Minibinder design against HypA

The binder covered a surface of the hydrogenase maturation factor HypA, from Bacillota, where the N-terminal helix lies beside the C-terminal strand. This surface offered hydrophobic side chains, exposed strand backbone and several charged residues. In the 87-residue starting design, a short strand paired with the target's strand, the first helix lay across the hydrophobic patch, and the third helix and its preceding loop met the target's helix. All structures and changes in binding described here were computed by a model that judges predicted interfaces, and none was measured.

Target sequence: MHELAIMQSVVNVCEREAKSRGFRRVESITLSVGAVSGIVPECLYDFFPTAAKGSVAEGARLVTHTIPASIDCPDCGYSGEISGTECPRCGGWGYKLRQGREFYIESLEVE

Starting binder: KKINLEGDEDNRELLSLLIEFLNALDEPEIDESIYEEAMELFVELIEVLMRIAKKQGEEDDEGLGKIFRNIERSFREFERKYEEQNQ

Structure prediction before any mutation:
């Protein structure tokens, strides 16, 4: 539901970088998206053209990389990826999420 | 030319917090726990925005102003929804 607002913020970062570094156009944007961030990368492609219209990022290629969810489980010592809601070693829920909620711009290609 | 932004902690924090904030606002029923989470995220977002603006001479960044206004508007609407659901 908020993909347009998210893409508008990504474009704003691109605009600030353009002003700061002196480039005029973004050719591509690579995003890192956490697996449990609540964002479906495919939906970002639908909203990006609207958000980028009239900006340095207009027409840029949008690329996404998924950051897998991983945990540190203090109950059993498991440290690794998780695909469900339970620690894969002990079945517990008391683990700490080490990564998987991130959303950020990994890199830009500019001219 | 390729610009690597993985090390840009402010932009990473801004975008990640924005996602968490917007997700909290989407909860169909807002109990006290969700309201407190959204408020904490709102405050954190404002602190990050102010930090970024300070580094860049904040008065010149129209885009940060737009982000701030969108966040503030969204939070006020969320507060109104909370009040309606919980008195």
């Amino acid at each position: 539901m908020h993909e347009l607002a998210i893409m508008q913020s990504v474009v704003n970062v691109c605009e600030r970088e353009a002003k700061s570094r002196g480039f005029r156009r973004v050719e591509s944007i690579t995003l890192s998206v956490g697996a449990v961030s609540g964002i479906v990368p495919e939906c970002l492609y639908d909203f990006f053209p609207t958000a980028a219209k009239g900006s340095v990022a207009e027409g840029a290629r949008l690329v996404t990389h998924t950051i897998p969810a991983s945990i540190d489980c203090p109950d059993c010592g498991y440290s690794g990826e998780i695909s469900g809601t339970e620690c894969p070693r002990c079945g517990g829920w008391g683990y700490k999420l080490r990564q998987g909620r991130e959303f950020y711009i990994e890199s830009l290609e500019v001219e | 030319k390729k610009i690597n932004l993985e090390g840009d902690e402010d932009n990473r924090e801004l975008l990640s917090l924005l996602i968490e904030f917007l997700n909290a606002l989407d909860e169909p029923e807002i109990d006290e726990s969700i309201y407190e989470e959204a408020m904490e995220l709102f405050v954190e977002l404002i602190e990050v925005l102010m930090r970024i603006a300070k580094k860049q001479g904040e008065e010149d960044d129209e885009g940060l102003g737009k982000i701030f206004r969108n966040i503030e508007r969204s939070f006020r609407e969320f507060e109104r929804k909370y009040e309606e659901q919980n008195q």

Each round mutated the best design so far, called the incumbent, and was compared with it.

Round 1. With I3M, S16A and L18F, the modelled interface deteriorated. Met3 kept the contacts of isoleucine, and Phe18 reached the target's Ala5 and Ser9. Position 16, however, lost its hydrogen bonds to the backbone of target Phe103, and binder Arg12 lost its bond to target Tyr104. Removing the serine hydroxyl was a plausible cause, although the mutations were not tested separately.

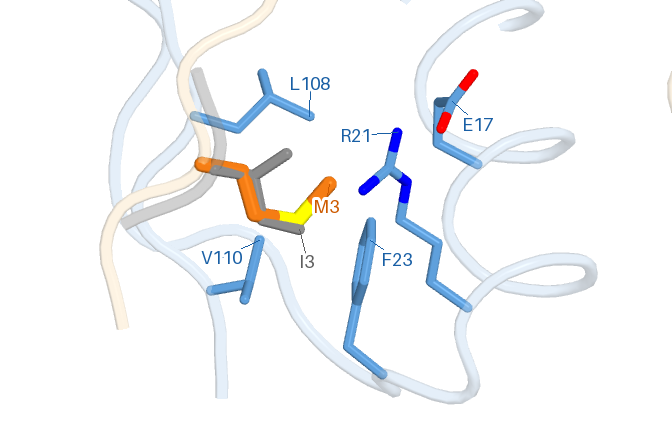
I3M beside target Arg21, Phe23, Leu108 and Val110, with the old side chain gray, the new one orange and target residues blue. Here and below, any dashes link polar atoms that lie close in one sampled model; only those that persist from model to model count as bonds in the text.

Round 2. L15I and I19R left predicted binding about the same and were not kept. Position 15 exchanged target Ser9 and Tyr104 for Val10. Arg19 gave up contact with target Phe103 but hydrogen-bonded to the backbone of Ser37 and Arg101. These new bonds may have offset the loss of those between binder Ser16 and target Phe103.

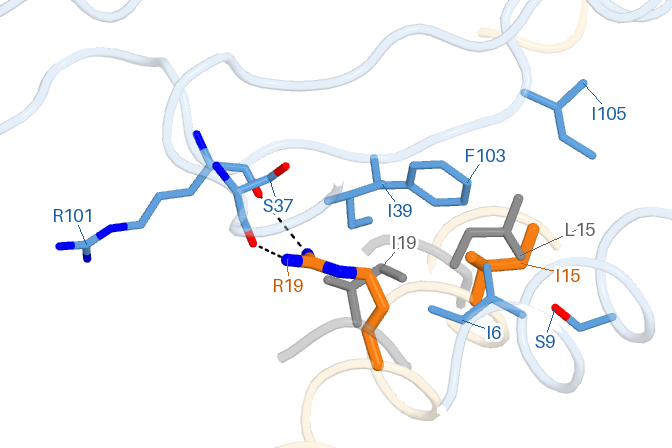
L15I and I19R among target Ile6, Ser9, Ser37, Arg101 and Phe103.

Round 3. The pair L15A and L22W was predicted to be damaging. Leu15 had bridged the target's helix and strand, touching Ser9, Phe103, Tyr104 and Ile105, whereas alanine reached only Phe103. Trp22 gained target Ala5 but lost Ile6 and a hydrogen bond to His2. The small alanine probably left the hydrophobic patch underfilled, though the tryptophan may have shared the blame.

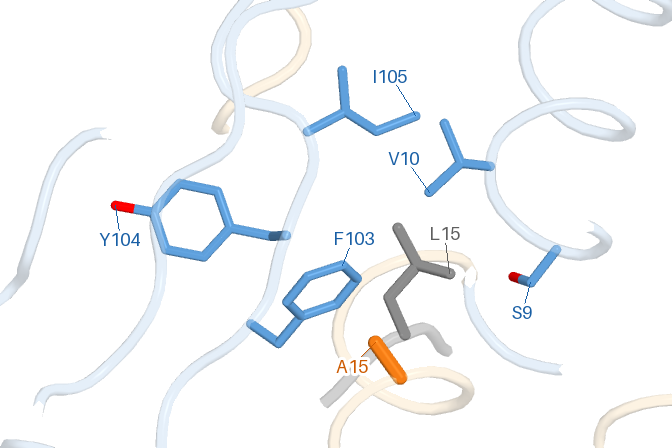
L15A with target Ser9, Val10, Phe103, Tyr104 and Ile105.

Round 4. I19V alone brought a predicted gain and gave a new incumbent. Valine met the same target residues as isoleucine: Ile6, Ser37, Ile39 and Phe103. A branched side chain one carbon smaller may have fitted this site more comfortably, but the contacts themselves did not explain the gain.

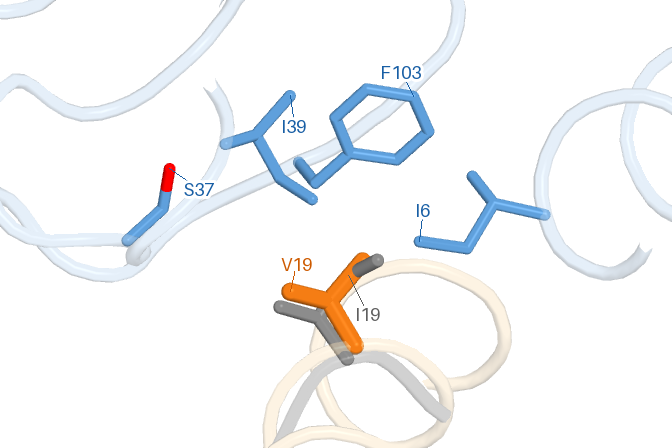
I19V with target Ile6, Ser37, Ile39 and Phe103.

Round 5. Combining I3V, L18W and I52R produced a large predicted loss. Val3 no longer reached target Phe23, and Trp18 formed a hydrogen bond to target Ser9. Position 52, which had only grazed target Arg16, now placed a positive charge beside it. Repulsion between the arginines and the bulk of tryptophan were both possible causes, but neither was isolated.

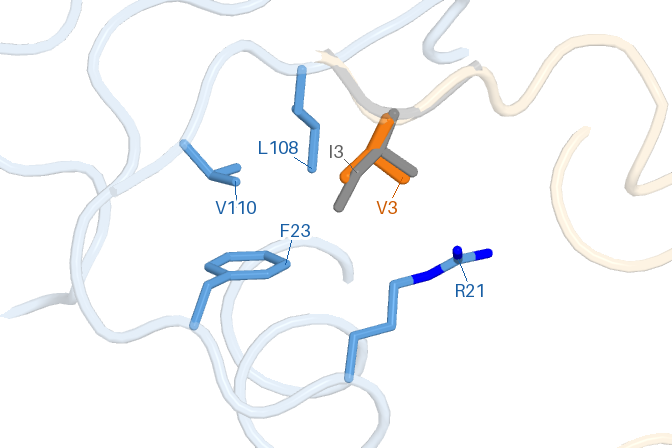
I3V beside target Arg21, Phe23, Leu108 and Val110.

Round 6. L15M made the design less likely to bind, by the model. Methionine retained the incumbent's contacts with target Ser9, Val10, Phe103 and Tyr104 but lost Ile105. Since nothing else was mutated, this suggested that reaching Ile105 mattered, and that a flexible, unbranched chain filled the site less well than leucine.

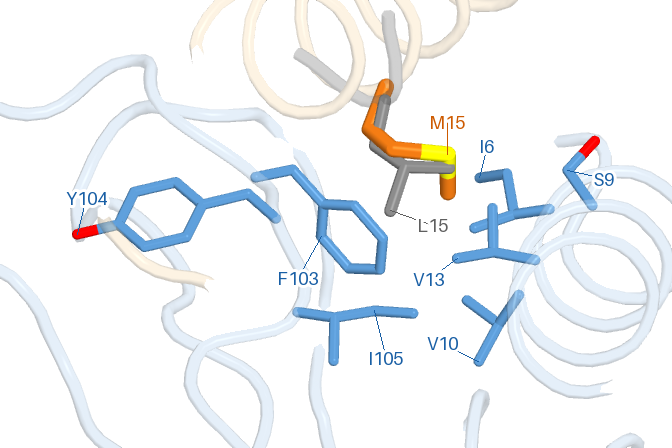
L15M among target Ser9, Val10, Phe103, Tyr104 and Ile105.

Round 7. K1L, L15A and I52L together gave a predicted loss. Leu1 held target Val110 as lysine had, and Leu52 made no lasting contact. Ala15 again touched only target Phe103, while binder Glu6 and Ser16 lost backbone hydrogen bonds to the target's strand. The resemblance to round 3 pointed to the shortened side chain at position 15.

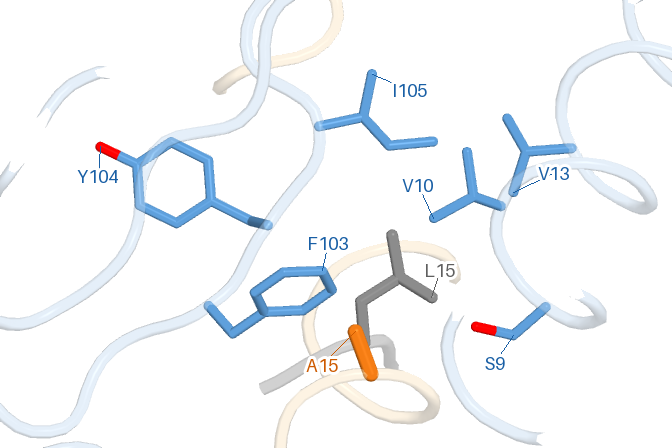
L15A beside target Ser9, Val10, Val13, Phe103, Tyr104 and Ile105.

Round 8. Under K1A and V19I, the modelled interface deteriorated. Ala1 kept its backbone pairing with target Val110 and added a hydrogen bond to Glu109, but no longer rested against the valine. Ile19 had the same neighbours as Val19. Undoing the favorable mutation of round 4 was the simplest explanation, though a cost from alanine could not be excluded.

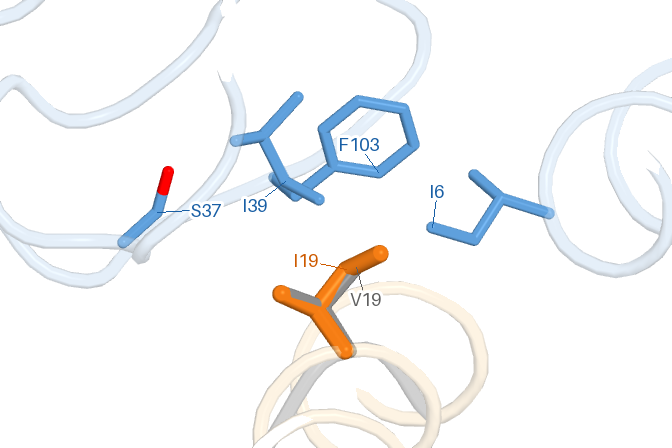
V19I with target Ile6, Ser37, Ile39 and Phe103.

Round 9. K1S with Q56G was predicted to be advantageous, and both joined Val19 in the incumbent. Ser1 bonded through its backbone to target Glu109 and Val110, as alanine had. Gly56 gave up a glancing contact with target Arg16, and binder Asn11 lost its hydrogen bond to that residue. Meanwhile, binder Glu58 and Asp61 formed salt bridges with target Lys19 and Arg16, respectively. Glycine may have let this acidic loop settle against the basic side of the target's helix, but it was never tried alone.

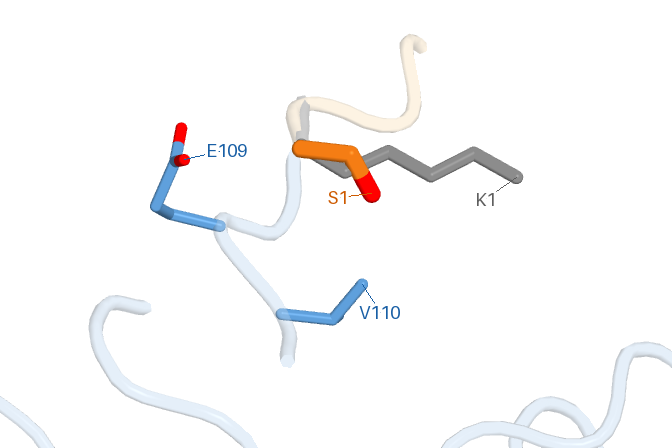
K1S beside target Glu109 and Val110.

Round 10. The modelled interface improved with I3V, S16T and L22Y, all of which were carried forward. Thr16, with a hydroxyl like serine's, preserved the hydrogen bonds to target Phe103. Tyr22 lost a hydrogen bond to target His2 but covered Ala5 as well as His2 and Ile6, and binder Asp26 gained contact with target Met1. Val3 again lost target Phe23. Broader coverage of the target's N-terminus may have driven the gain, and I3V now seemed unlikely to explain round 5 by itself.

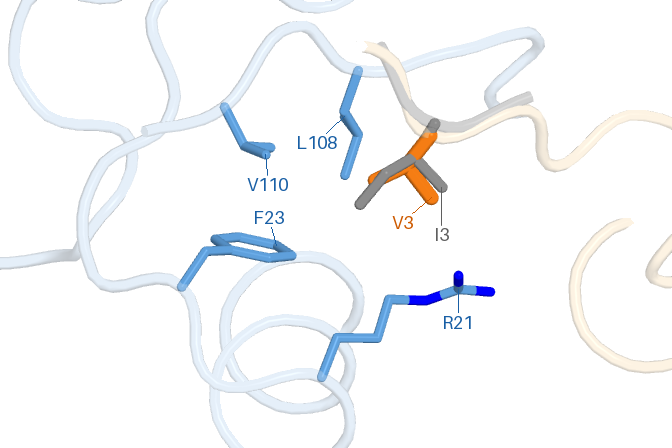
I3V with target Arg21, Phe23, Leu108 and Val110.

Round 11. K2T was predicted to be tolerated, without displacing the incumbent. Lysine had lain against target Ser107, whereas threonine touched and hydrogen-bonded to Glu109. Trading one partner on the strand for another appeared to be an even exchange.

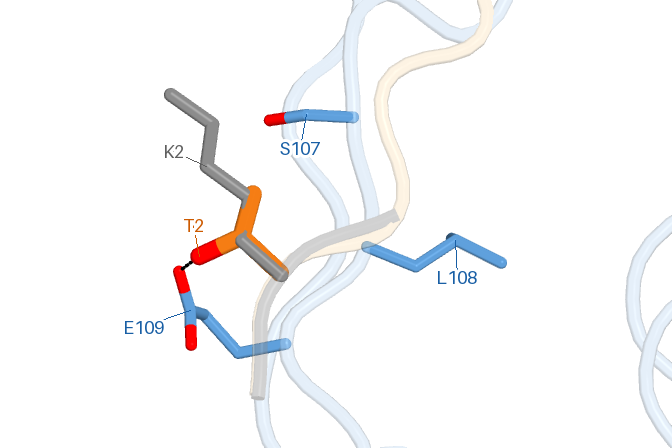
K2T beside target Ser107, Leu108 and Glu109.

Round 12. L15F and I34V made no clear difference to predicted binding and were set aside. Phe15 gained target Val13 and lost Tyr104 while keeping Ile105, the contact methionine had missed. Position 34 had no stable target contact before or after. Binder Asn11 switched its hydrogen bond from target Glu17 to the backbone of Ile105, so gains and losses may have balanced.

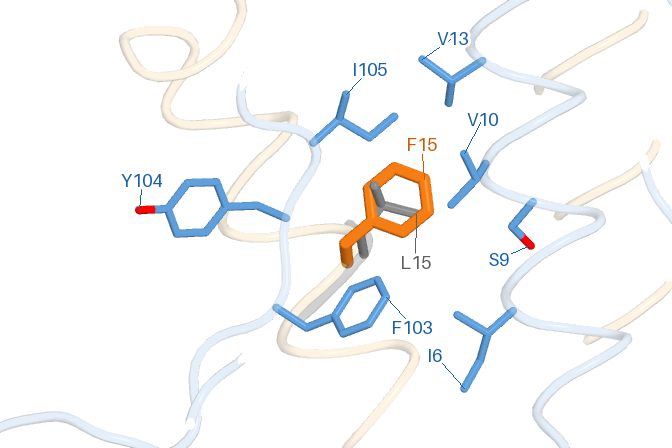
L15F among target Ser9, Val10, Val13, Phe103, Tyr104 and Ile105.

Round 13. K2F, T16M and Y22L left the design far less likely to bind, by the model. Position 2 moved from target Ser107 to Glu109. Met16, lacking a hydroxyl, lost the hydrogen bonds to target Phe103 and only brushed that residue and Arg101. Leu22 gave up target Ala5. As in round 1, a loss accompanied removal of the hydroxyl at position 16, perhaps compounded here by the other mutations.

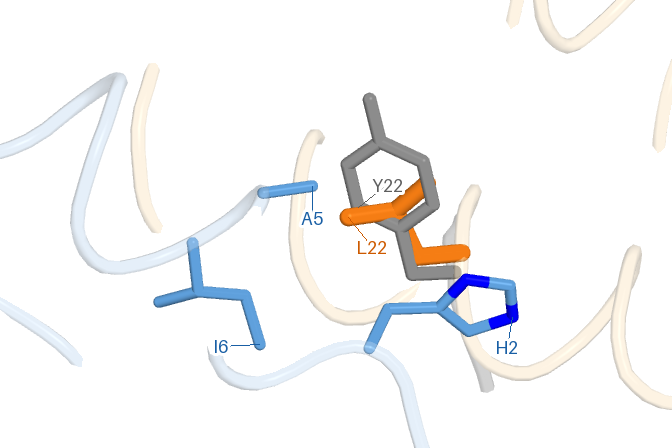
Y22L beside target His2, Ala5 and Ile6.

Round 14. On its own, L15F was neutral in the model, and the incumbent stood. The ring again exchanged target Tyr104 for Val13 while holding Ser9, Val10, Phe103 and Ile105. The site evidently had room for an aromatic side chain but offered no net reward for it.

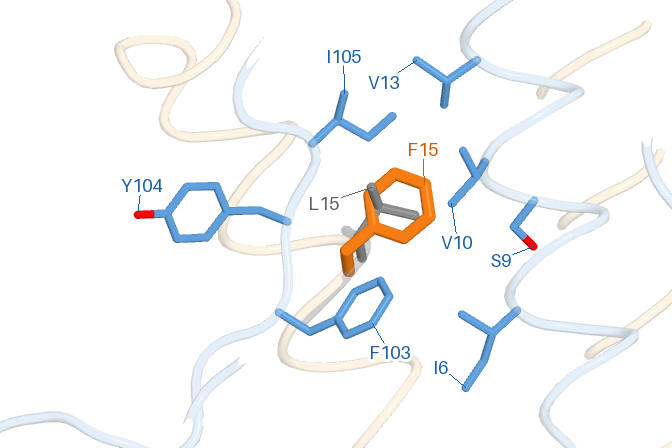
L15F with target Val10, Val13, Phe103, Tyr104 and Ile105.

Round 15. E6G brought neither a predicted gain nor a loss and was not adopted. Glycine removed a negative charge close to target Glu106 and kept the backbone hydrogen bond to it. Any relief from repulsion may have been cancelled by lost side-chain contact or a more flexible loop.

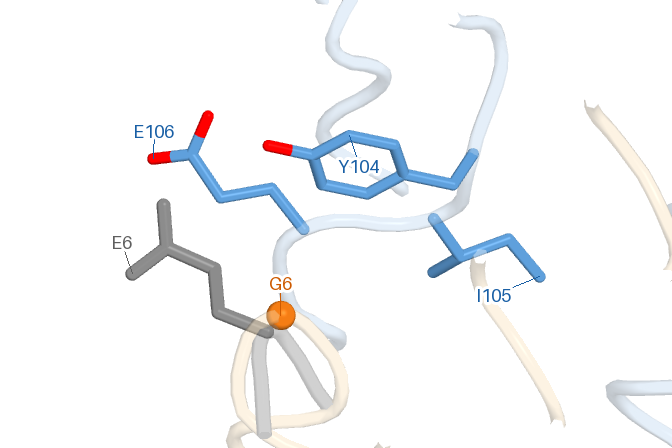
E6G beside target Tyr104, Ile105 and Glu106.

Round 16. S1R, K2T and E6G were predicted to be tolerated together, leaving the incumbent in place. Arg1 leaned against target Val110, Thr2 again bonded to Glu109, and Gly6 shed the charge near Glu106. Backbone pairing persisted at positions 1 and 6, which probably explained why such different side chains mattered so little.

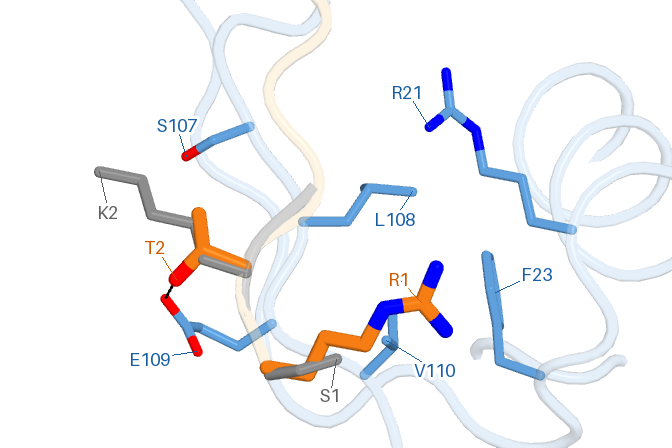
S1R and K2T with target Ser107, Leu108, Glu109 and Val110.

The best design overall emerged from round 10 and carried K1S, I3V, S16T, I19V, L22Y and Q56G. By the model, it was far more likely to bind than the starting design, and its interface was predicted with confidence.

Final binder: SKVNLEGDEDNRELLTLLVEFYNALDEPEIDESIYEEAMELFVELIEVLMRIAKKGGEEDDEGLGKIFRNIERSFREFERKYEEQNQ

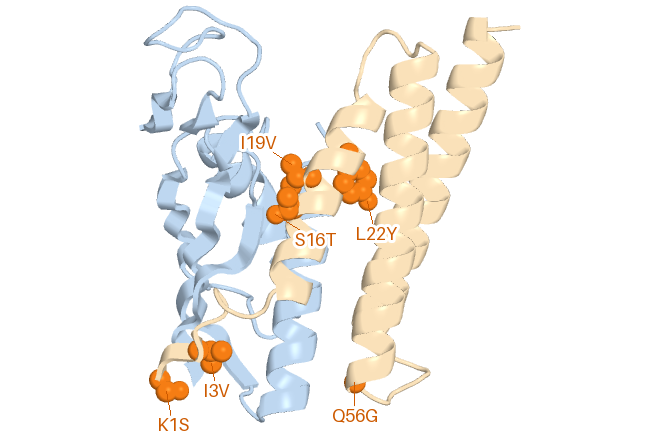
The whole final complex, with the target pale blue, the binder pale orange and side chains that differ from the start as orange spheres.

The predictions favored a binder whose first helix filled the patch between HypA's helix and strand. Binder position 15 called for a large hydrophobic side chain reaching target Ile105, with leucine and phenylalanine about equal. At position 19, against target Ile6, Ile39 and Phe103, valine was preferred to isoleucine. Evidence from combined mutations supported serine or threonine at position 16, bonding to the backbone of target Phe103, and tyrosine at position 22, over target His2, Ala5 and Ile6.

Around this core, the favored designs kept backbone pairing with target Glu106, Leu108 and Val110, with latitude in the side chains at binder positions 1, 2 and 6. They also presented acidic loop residues to target Arg16 and Lys19. The predictions argued against methionine at binder position 15 and, less directly, against alanine there, loss of the hydroxyl at 16, bulky aromatics at 18, and a positive charge at 52 beside target Arg16.